# Designing a minibinder against an Actinomycetes cupin

The target is a cupin domain-containing protein from Actinomycetes.

Target sequence: MLTLEPGEFVSEHYHPYSEEFLCVIRGELTVLADGTPVRLSPGEALHIPIDVRHRVENTGDAQAMVVFHLSPLAPRPDLGHVDTEPQPNPAEPSLNVGEKR

Starting binder: GYVPPTEEEKQLAIDLGEIFFKSSKNPENSAVPLDFDEDGNGLFVEMSYDENDEIEMEEKEYTAEEVQKQFLI

Computed backbone of the complex, before any changes:
Amino acid sequence: MLTLEPGEFVSEHYHPYSEEFLCVIRGELTVLADGTPVRLSPGEALHIPIDVRHRVENTGDAQAMVVFHLSPLAPRPDLGHVDTEPQPNPAEPSLNVGEKR
Amino acid sequence: GYVPPTEEEKQLAIDLGEIFFKSSKNPENSAVPLDFDEDGNGLFVEMSYDENDEIEMEEKEYTAEEVQKQFLI
């Protein structure tokens, strides 16, 4: 399961091959999907269709934990998503603020 | 600090993944994460339909690079 600390975000992107489901397990997330902000609390889920731009942010004050599901998977990892906003480190692809580890 | 997922939460992730996979319009294969290590490598359950249209599940490990490229949310 993926975690985001308060204020961390995944920059705006879309998936050209995959639809996505998200479900919040702990904390809260705000997903901006095609211009519409959607707040998710524990137990709430969101479906994001193929090609829909979205941005995920922990707008709460505690760690968030989210289950995500991508279907189908892209044929190669480098086709998994297309970024649609400037990255925090524009000289390199950023996985960046709000991702992992 | 980080609080790892409980066994109940991991099972919930698998159950949700199954529901989402059945709801997918174009399912060839899909995956749901269970846990990540400190380097960002992930343990996933991958789902597909077998020859009898029944769901097949397999644990699969993805490197941090594969996670970053394939599994951005």
């Amino acid at each position: 399961m993926l975690t985001l600390e308060p204020g961390e975000f995944v920059s705006e992107h879309y998936h050209p091959y995959s639809e996505e489901f998200l479900c919040v397990i702990r904390g809260e997330l705000t997903v901006l999907a095609d211009g519409t902000p959607v707040r998710l609390s524990p137990g709430e889920a969101l479906h994001i269709p193929i090609d829909v731009r979205h941005r995920v942010e922990n707008t709460g004050d505690a760690q968030a934990m989210v289950v995500f599901h991508l279907s189908p998977l892209a044929p190669r990892p480098d086709l998994g998503h297309v970024d649609t906003e400037p990255q925090p480190n524009p000289a390199e692809p950023s996985l960046n603020v709000g991702e992992k580890r | 600090g980080y609080v790892p997922p409980t066994e109940e939460e991991k099972q919930l992730a698998i159950d949700l993944g199954e529901i989402f996979f059945k709801s997918s319009k174009n399912p060839e294969n899909s995956a749901v994460p269970l846990d990540f290590d400190e380097d960002g490598n992930g343990l996933f359950v991958e789902m597909s339909y077998d020859e009898n249209d029944e769901i097949e599940m397999e644990e699969k490990e993805y490197t941090a690079e594969e996670v970053q490229k394939q599994f951005l949310i």

All structures and binding effects described here are computed predictions, not measurements made at the bench.

1. With Lys25→Pro in place, the binder plausibly binds about as well as before. This loop position trades a backbone hydrogen bond to target Glu19 for packing against the same residue, which suggests the bond is dispensable. The starting design remains the current lead.

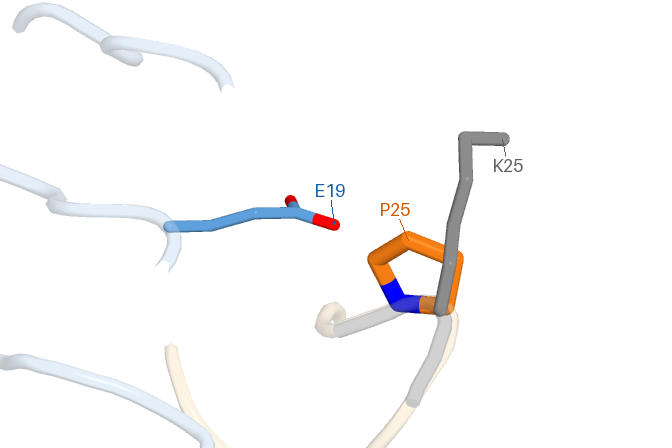
Lys25→Pro beside target Glu19, with the old side chain in gray, the new one in orange and the target in blue. Here and below, any dashes link polar atoms that lie close in one sampled model; only those that persist from model to model count as bonds in the text.

2. Per the model, combining Ala13→Phe, Lys69→Asp and Phe71→Ile probably lowers affinity. In the binder's first helix, Phe13 gains target Met1 and Ile25, while in the second, Asp69 sits against the similarly charged target Asp78 and Ile71 falls short of target Leu73. Charge repulsion or lost packing could be responsible, and all three substitutions are dropped.

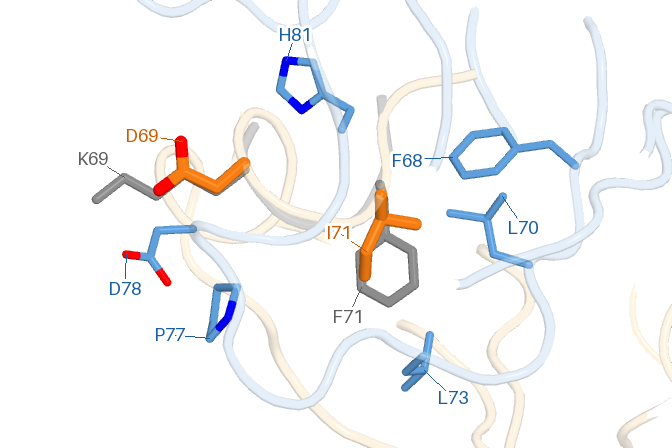
Lys69→Asp and Phe71→Ile with target Phe68, Leu70, Leu73, Pro77, Asp78 and His81.

3. For Glu46→Arg, the predicted binding outlook is neutral. On the binder's second strand, arginine rests against target Leu73, which glutamate only grazes. The extra contact appears to count for little, so Glu46 stays.

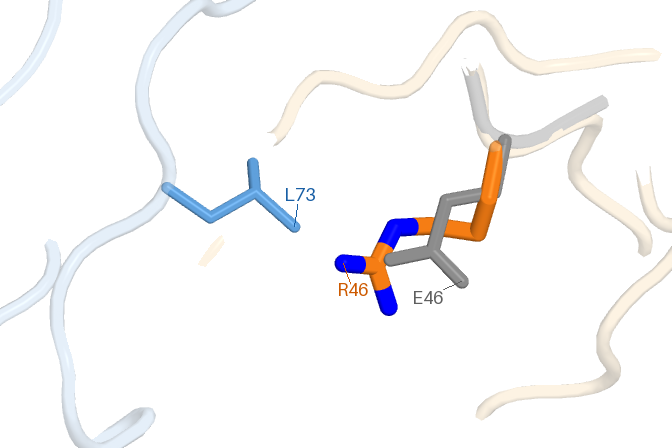
Glu46→Arg next to target Leu73.

4. With Phe20→Met, Ser30→Phe and Pro33→Leu, the mutant is predicted to bind far worse and is discarded. It cannot be placed reliably on the target, leaving only the old contacts as clues. Binder Phe20 lies against target Phe21, Cys23 and His69, binder Ser30 hydrogen-bonds to that histidine, and binder Pro33 meets target Phe68. Disturbing this whole patch at once may be too much.

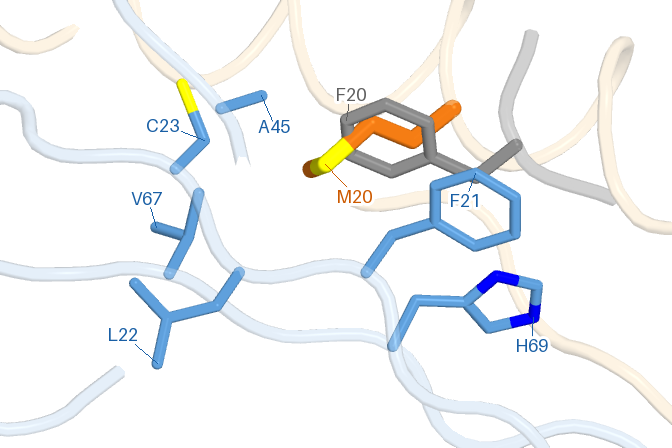
Phe20→Met near target Phe21, Cys23, Ala45 and His69.

5. The model suggests that Tyr2→Phe, Phe20→Tyr and Met57→Tyr together reduce affinity. Binder residue 2 shifts from target Thr3 to Leu2, and binder residue 57 has no lasting contact either way. Tyr20 loses target Cys23, perhaps because its hydroxyl suits that nonpolar spot poorly, though this mutant cannot isolate the cause. The current lead stands.

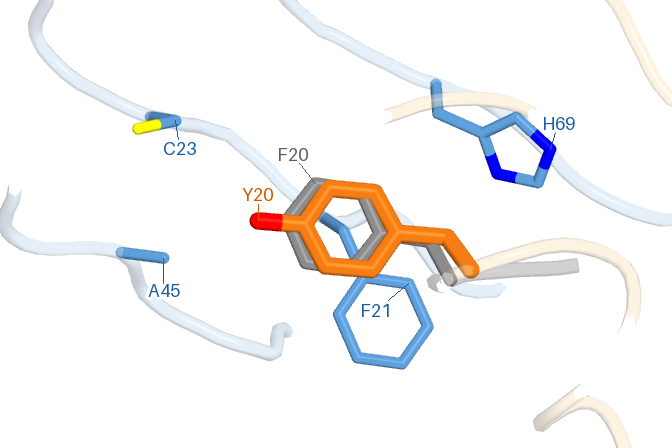
Phe20→Tyr with target Phe21, Cys23, Ala45 and His69.

6. The computed outlook for Glu9→Lys with Glu28→Tyr is strongly negative, and neither is kept. No trustworthy complex emerges. In the current lead, loop residue Glu28 only brushes target Pro72, whereas Glu9 on the first helix forms a salt bridge with target Arg26. Turning that attraction into repulsion is the likelier explanation.

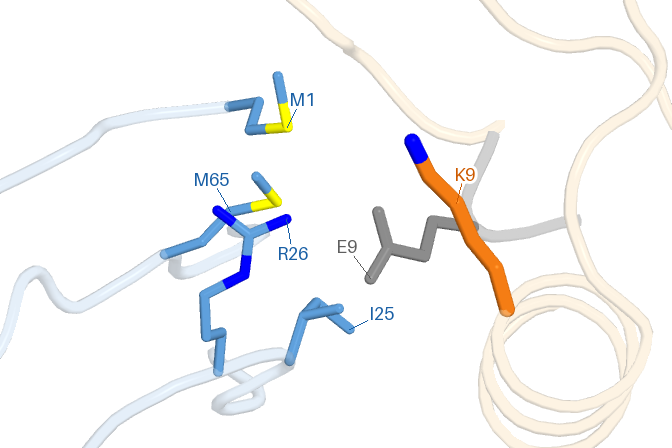
Glu9→Lys near target Met1, Ile25, Arg26 and Met65.

7. Carrying Ala31→Trp, Pro33→Phe and Ile73→Tyr, the binder is expected to bind less well. Trp31 keeps alanine's contacts, and Phe33 picks up target Met1. At the binder's C-terminus, Tyr73 leaves target Leu2, Leu22, His54 and Phe68 for His81 and Asn96, suggesting that the ring is too large for the original site. The mutant is set aside.

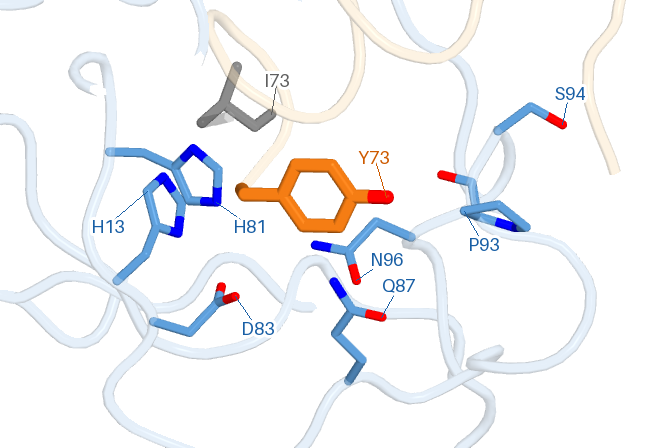
Ile73→Tyr, with the old binder overlaid on the new pose, near target His13, His81 and Asn96.

8. Per the model, Lys25→Ala with Ile73→Ala probably boosts affinity. Ala25 retains the backbone bond to target Glu19. Ala73 gives up target Leu2 and Leu22, but its backbone now bonds to target His13 as well as His54, and binder Lys69 pairs with the backbone of target Gly80 and His81. A smaller terminal residue may let the tail settle better, although the substitutions are not tested separately. This becomes the current lead.

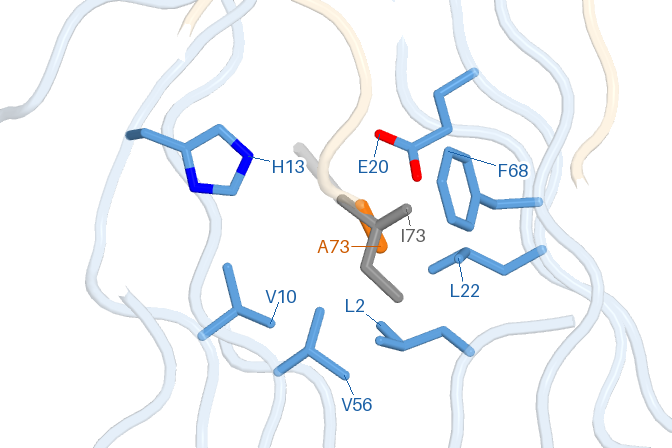
Ile73→Ala among target Leu2, Val10, His13, Leu22 and Phe68.

9. For Pro5→Val, Pro27→Asn and Pro33→Asp, the predicted outlook is positive, and all three carry forward. Val5 loses proline's packing on target Met65, and binder residue 27 still only skims target Ser71. On the first strand, Asp33 hydrogen-bonds through its side chain to the backbone of target Leu2 and Phe68, and its own backbone pairs with that of Phe68. Proline has neither a polar side chain nor a backbone NH, so better strand pairing is a reasonable guess at the cause.

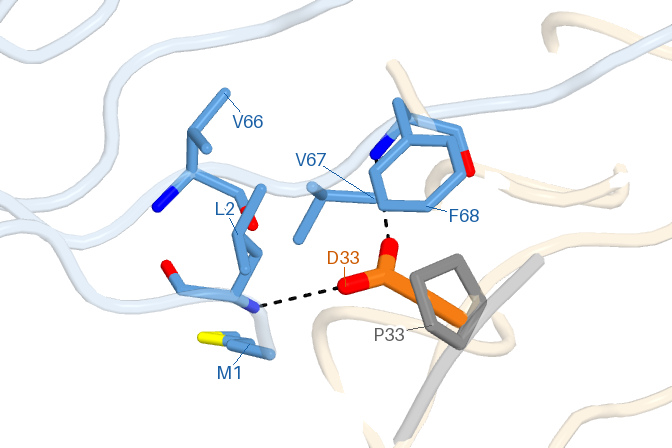
Pro33→Asp with target Met1, Leu2, Val66, Val67 and Phe68.

10. With Gly40→Leu alone, predicted binding is much worse, and no dependable bound structure is found. Gly40, on the binder's second strand, has no persistent target contact, so the contacts do not explain this. Glycine may permit a backbone shape or tight fit that leucine cannot, and it is retained.

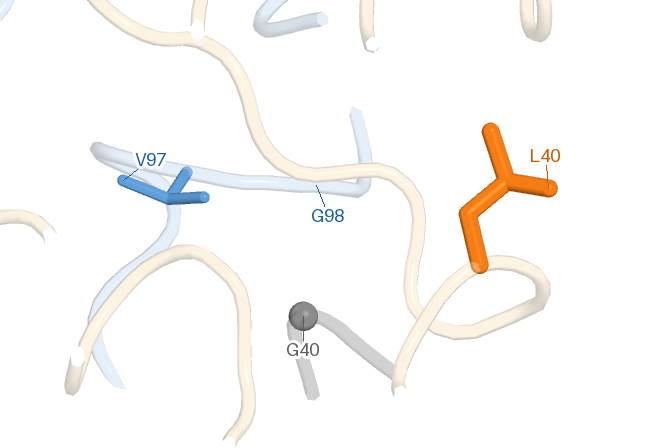
Gly40→Leu, with the mutant overlaid on the earlier design's pose, near target Val97 and Gly98.

11. According to the model, Ser30→Asn, Ala31→Tyr and Phe36→His probably cut affinity sharply. All lie on the first strand, where Asn30 and Tyr31 preserve their predecessors' contacts. Phe36, however, nestles against target Met1, Leu2 and Phe68, while the more polar histidine hardly reaches Met1. That lost hydrophobic packing is the main suspect, and the current lead is unchanged.

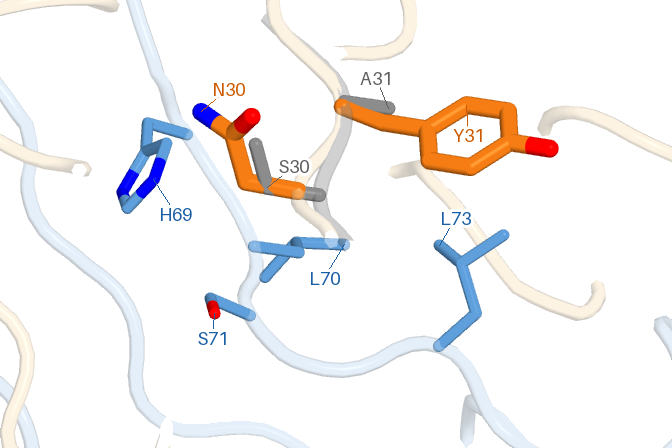
Ser30→Asn and Ala31→Tyr along target His69, Leu70, Ser71 and Leu73.

12. The modelled outlook for Met47→Phe is favorable, and it joins the current lead. Neither side chain holds a steady target contact from this second-strand position, although binder Asn26 gains a backbone bond to target Glu19. The effect may be indirect, perhaps through firmer packing within the binder.

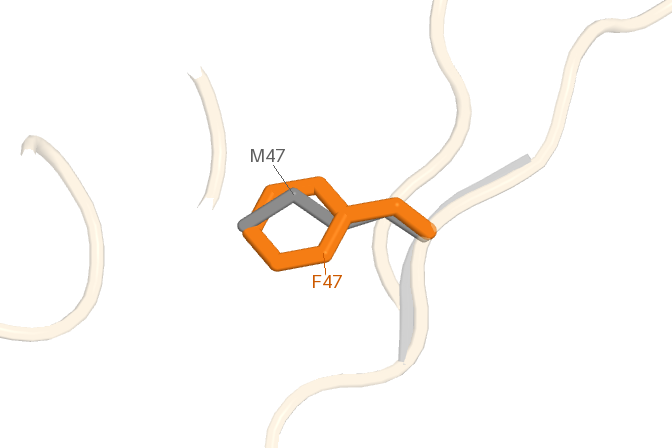
Met47→Phe, with no target residue close enough to draw.

13. With Gly17→Ala, Asp33→Val and Ala64→Glu in place, the binder is predicted to bind far more weakly. In the binder's helices, residue 17 stays at the fringe of target His69 and residue 64 moves from target Ser94 to Pro93. Val33 keeps the backbone pairing with target Phe68 but cannot make aspartate's side-chain hydrogen bonds. That loss may contribute, as may the first helix's reduced contact with target Ala45, Val67 and His69. None of these is kept.

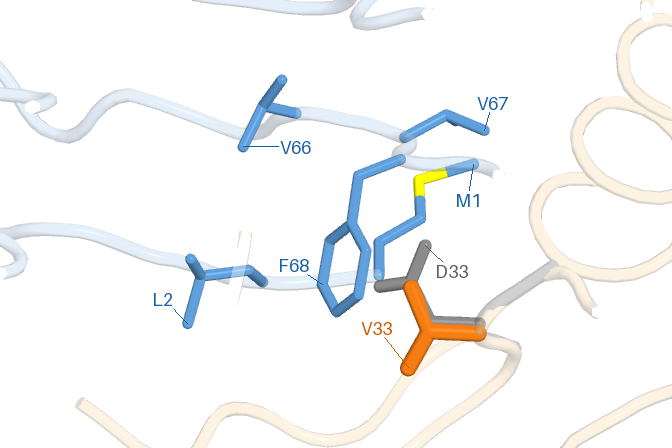
Asp33→Val with target Met1, Leu2, Val66, Val67 and Phe68.

14. Per the model, Asn26→Tyr, Asp33→Glu and Leu72→Glu probably weaken binding. In the binder's loop, Tyr26 adds packing on target Glu19 and Ile50, while Glu33 retains part of aspartate's hydrogen bonding. In the tail, Glu72 bonds to target His81 but brings a negative charge close to target Asp83. Repulsion there could outweigh the gains, and the current lead stays.

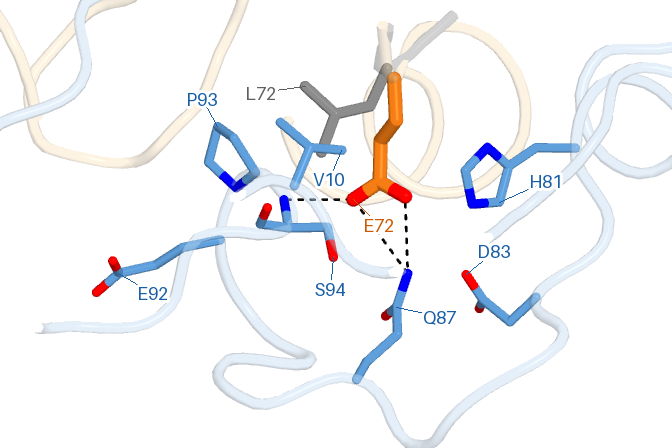
Leu72→Glu near target Val10, His81 and Asp83.

15. For Lys69→Arg, the predicted outlook is essentially unchanged. Both positive side chains lie against target Asp78 from the second helix, and the backbone bonds to target Gly80 and His81 persist. New bonds from binder Gln68 to target His81 and Asn96 bring no evident benefit, so lysine remains.

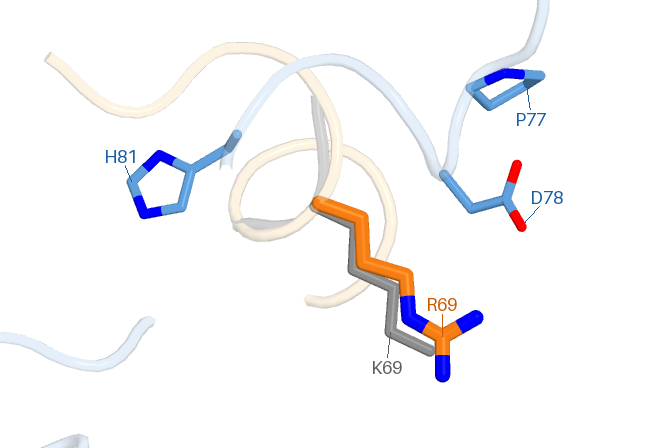
Lys69→Arg beside target Pro77, Asp78 and His81.

16. With only Asp33→Glu, the binder is expected to bind about the same, and aspartate is kept. The longer side chain still bonds to the backbone of target Met1, though no longer to Leu2 or Phe68, and the strand pairing survives. This tolerance points toward Leu72→Glu or Asn26→Tyr as the problem in mutant 14.

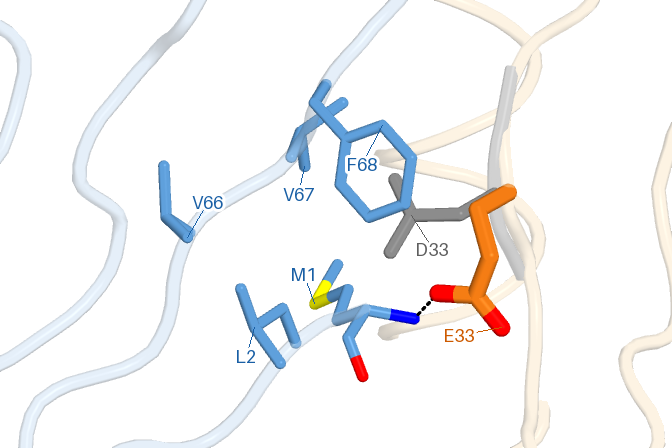
Asp33→Glu with target Met1, Leu2, Val66, Val67 and Phe68.

The best design overall is mutant 12, which carries Pro5→Val, Lys25→Ala, Pro27→Asn, Pro33→Asp, Met47→Phe and Ile73→Ala. It is predicted to bind far better than the starting binder, with a confidently modelled interface.

Final binder: GYVPVTEEEKQLAIDLGEIFFKSSANNENSAVDLDFDEDGNGLFVEFSYDENDEIEMEEKEYTAEEVQKQFLA

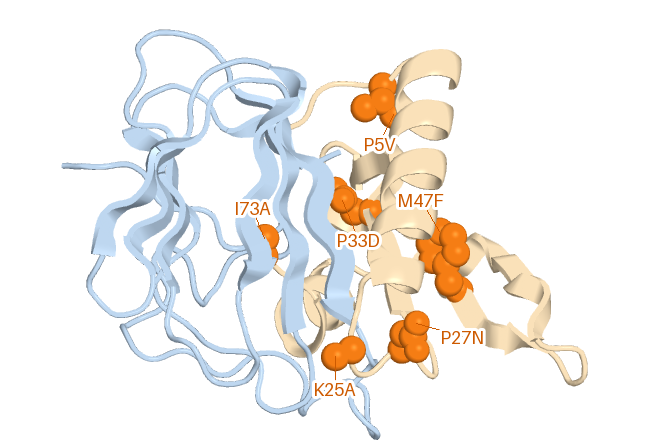
The final complex, with the target in pale blue, the binder in pale orange and the side chains that differ from the start as orange spheres.

What does this target want? The predictions favor a binder strand that pairs with the target's backbone at Met1, Phe68 and Leu70. Along it, they favor an acidic hydrogen-bond acceptor at binder position 33, with Ser30 bonding to target His69 and Phe36 covering the nearby hydrophobic patch. On the first helix, nonpolar Leu12, Leu16 and Phe20 cover the surface around target Cys23 and Ile25, while Glu9 pairs with target Arg26.

In the binder's tail, the favored arrangement is lysine or arginine at 69, leucine at 72 and a small residue at 73, whose backbone reaches the target's histidines. Gly40 and Phe47 matter even without steady target contacts. The likely things to avoid, inferred mostly from combined substitutions, are a positive charge at binder position 9, negative charges at 69 or 72, hydrophobic replacements at 33, bulk at 40 or 73, and losing phenylalanine at 20 or 36.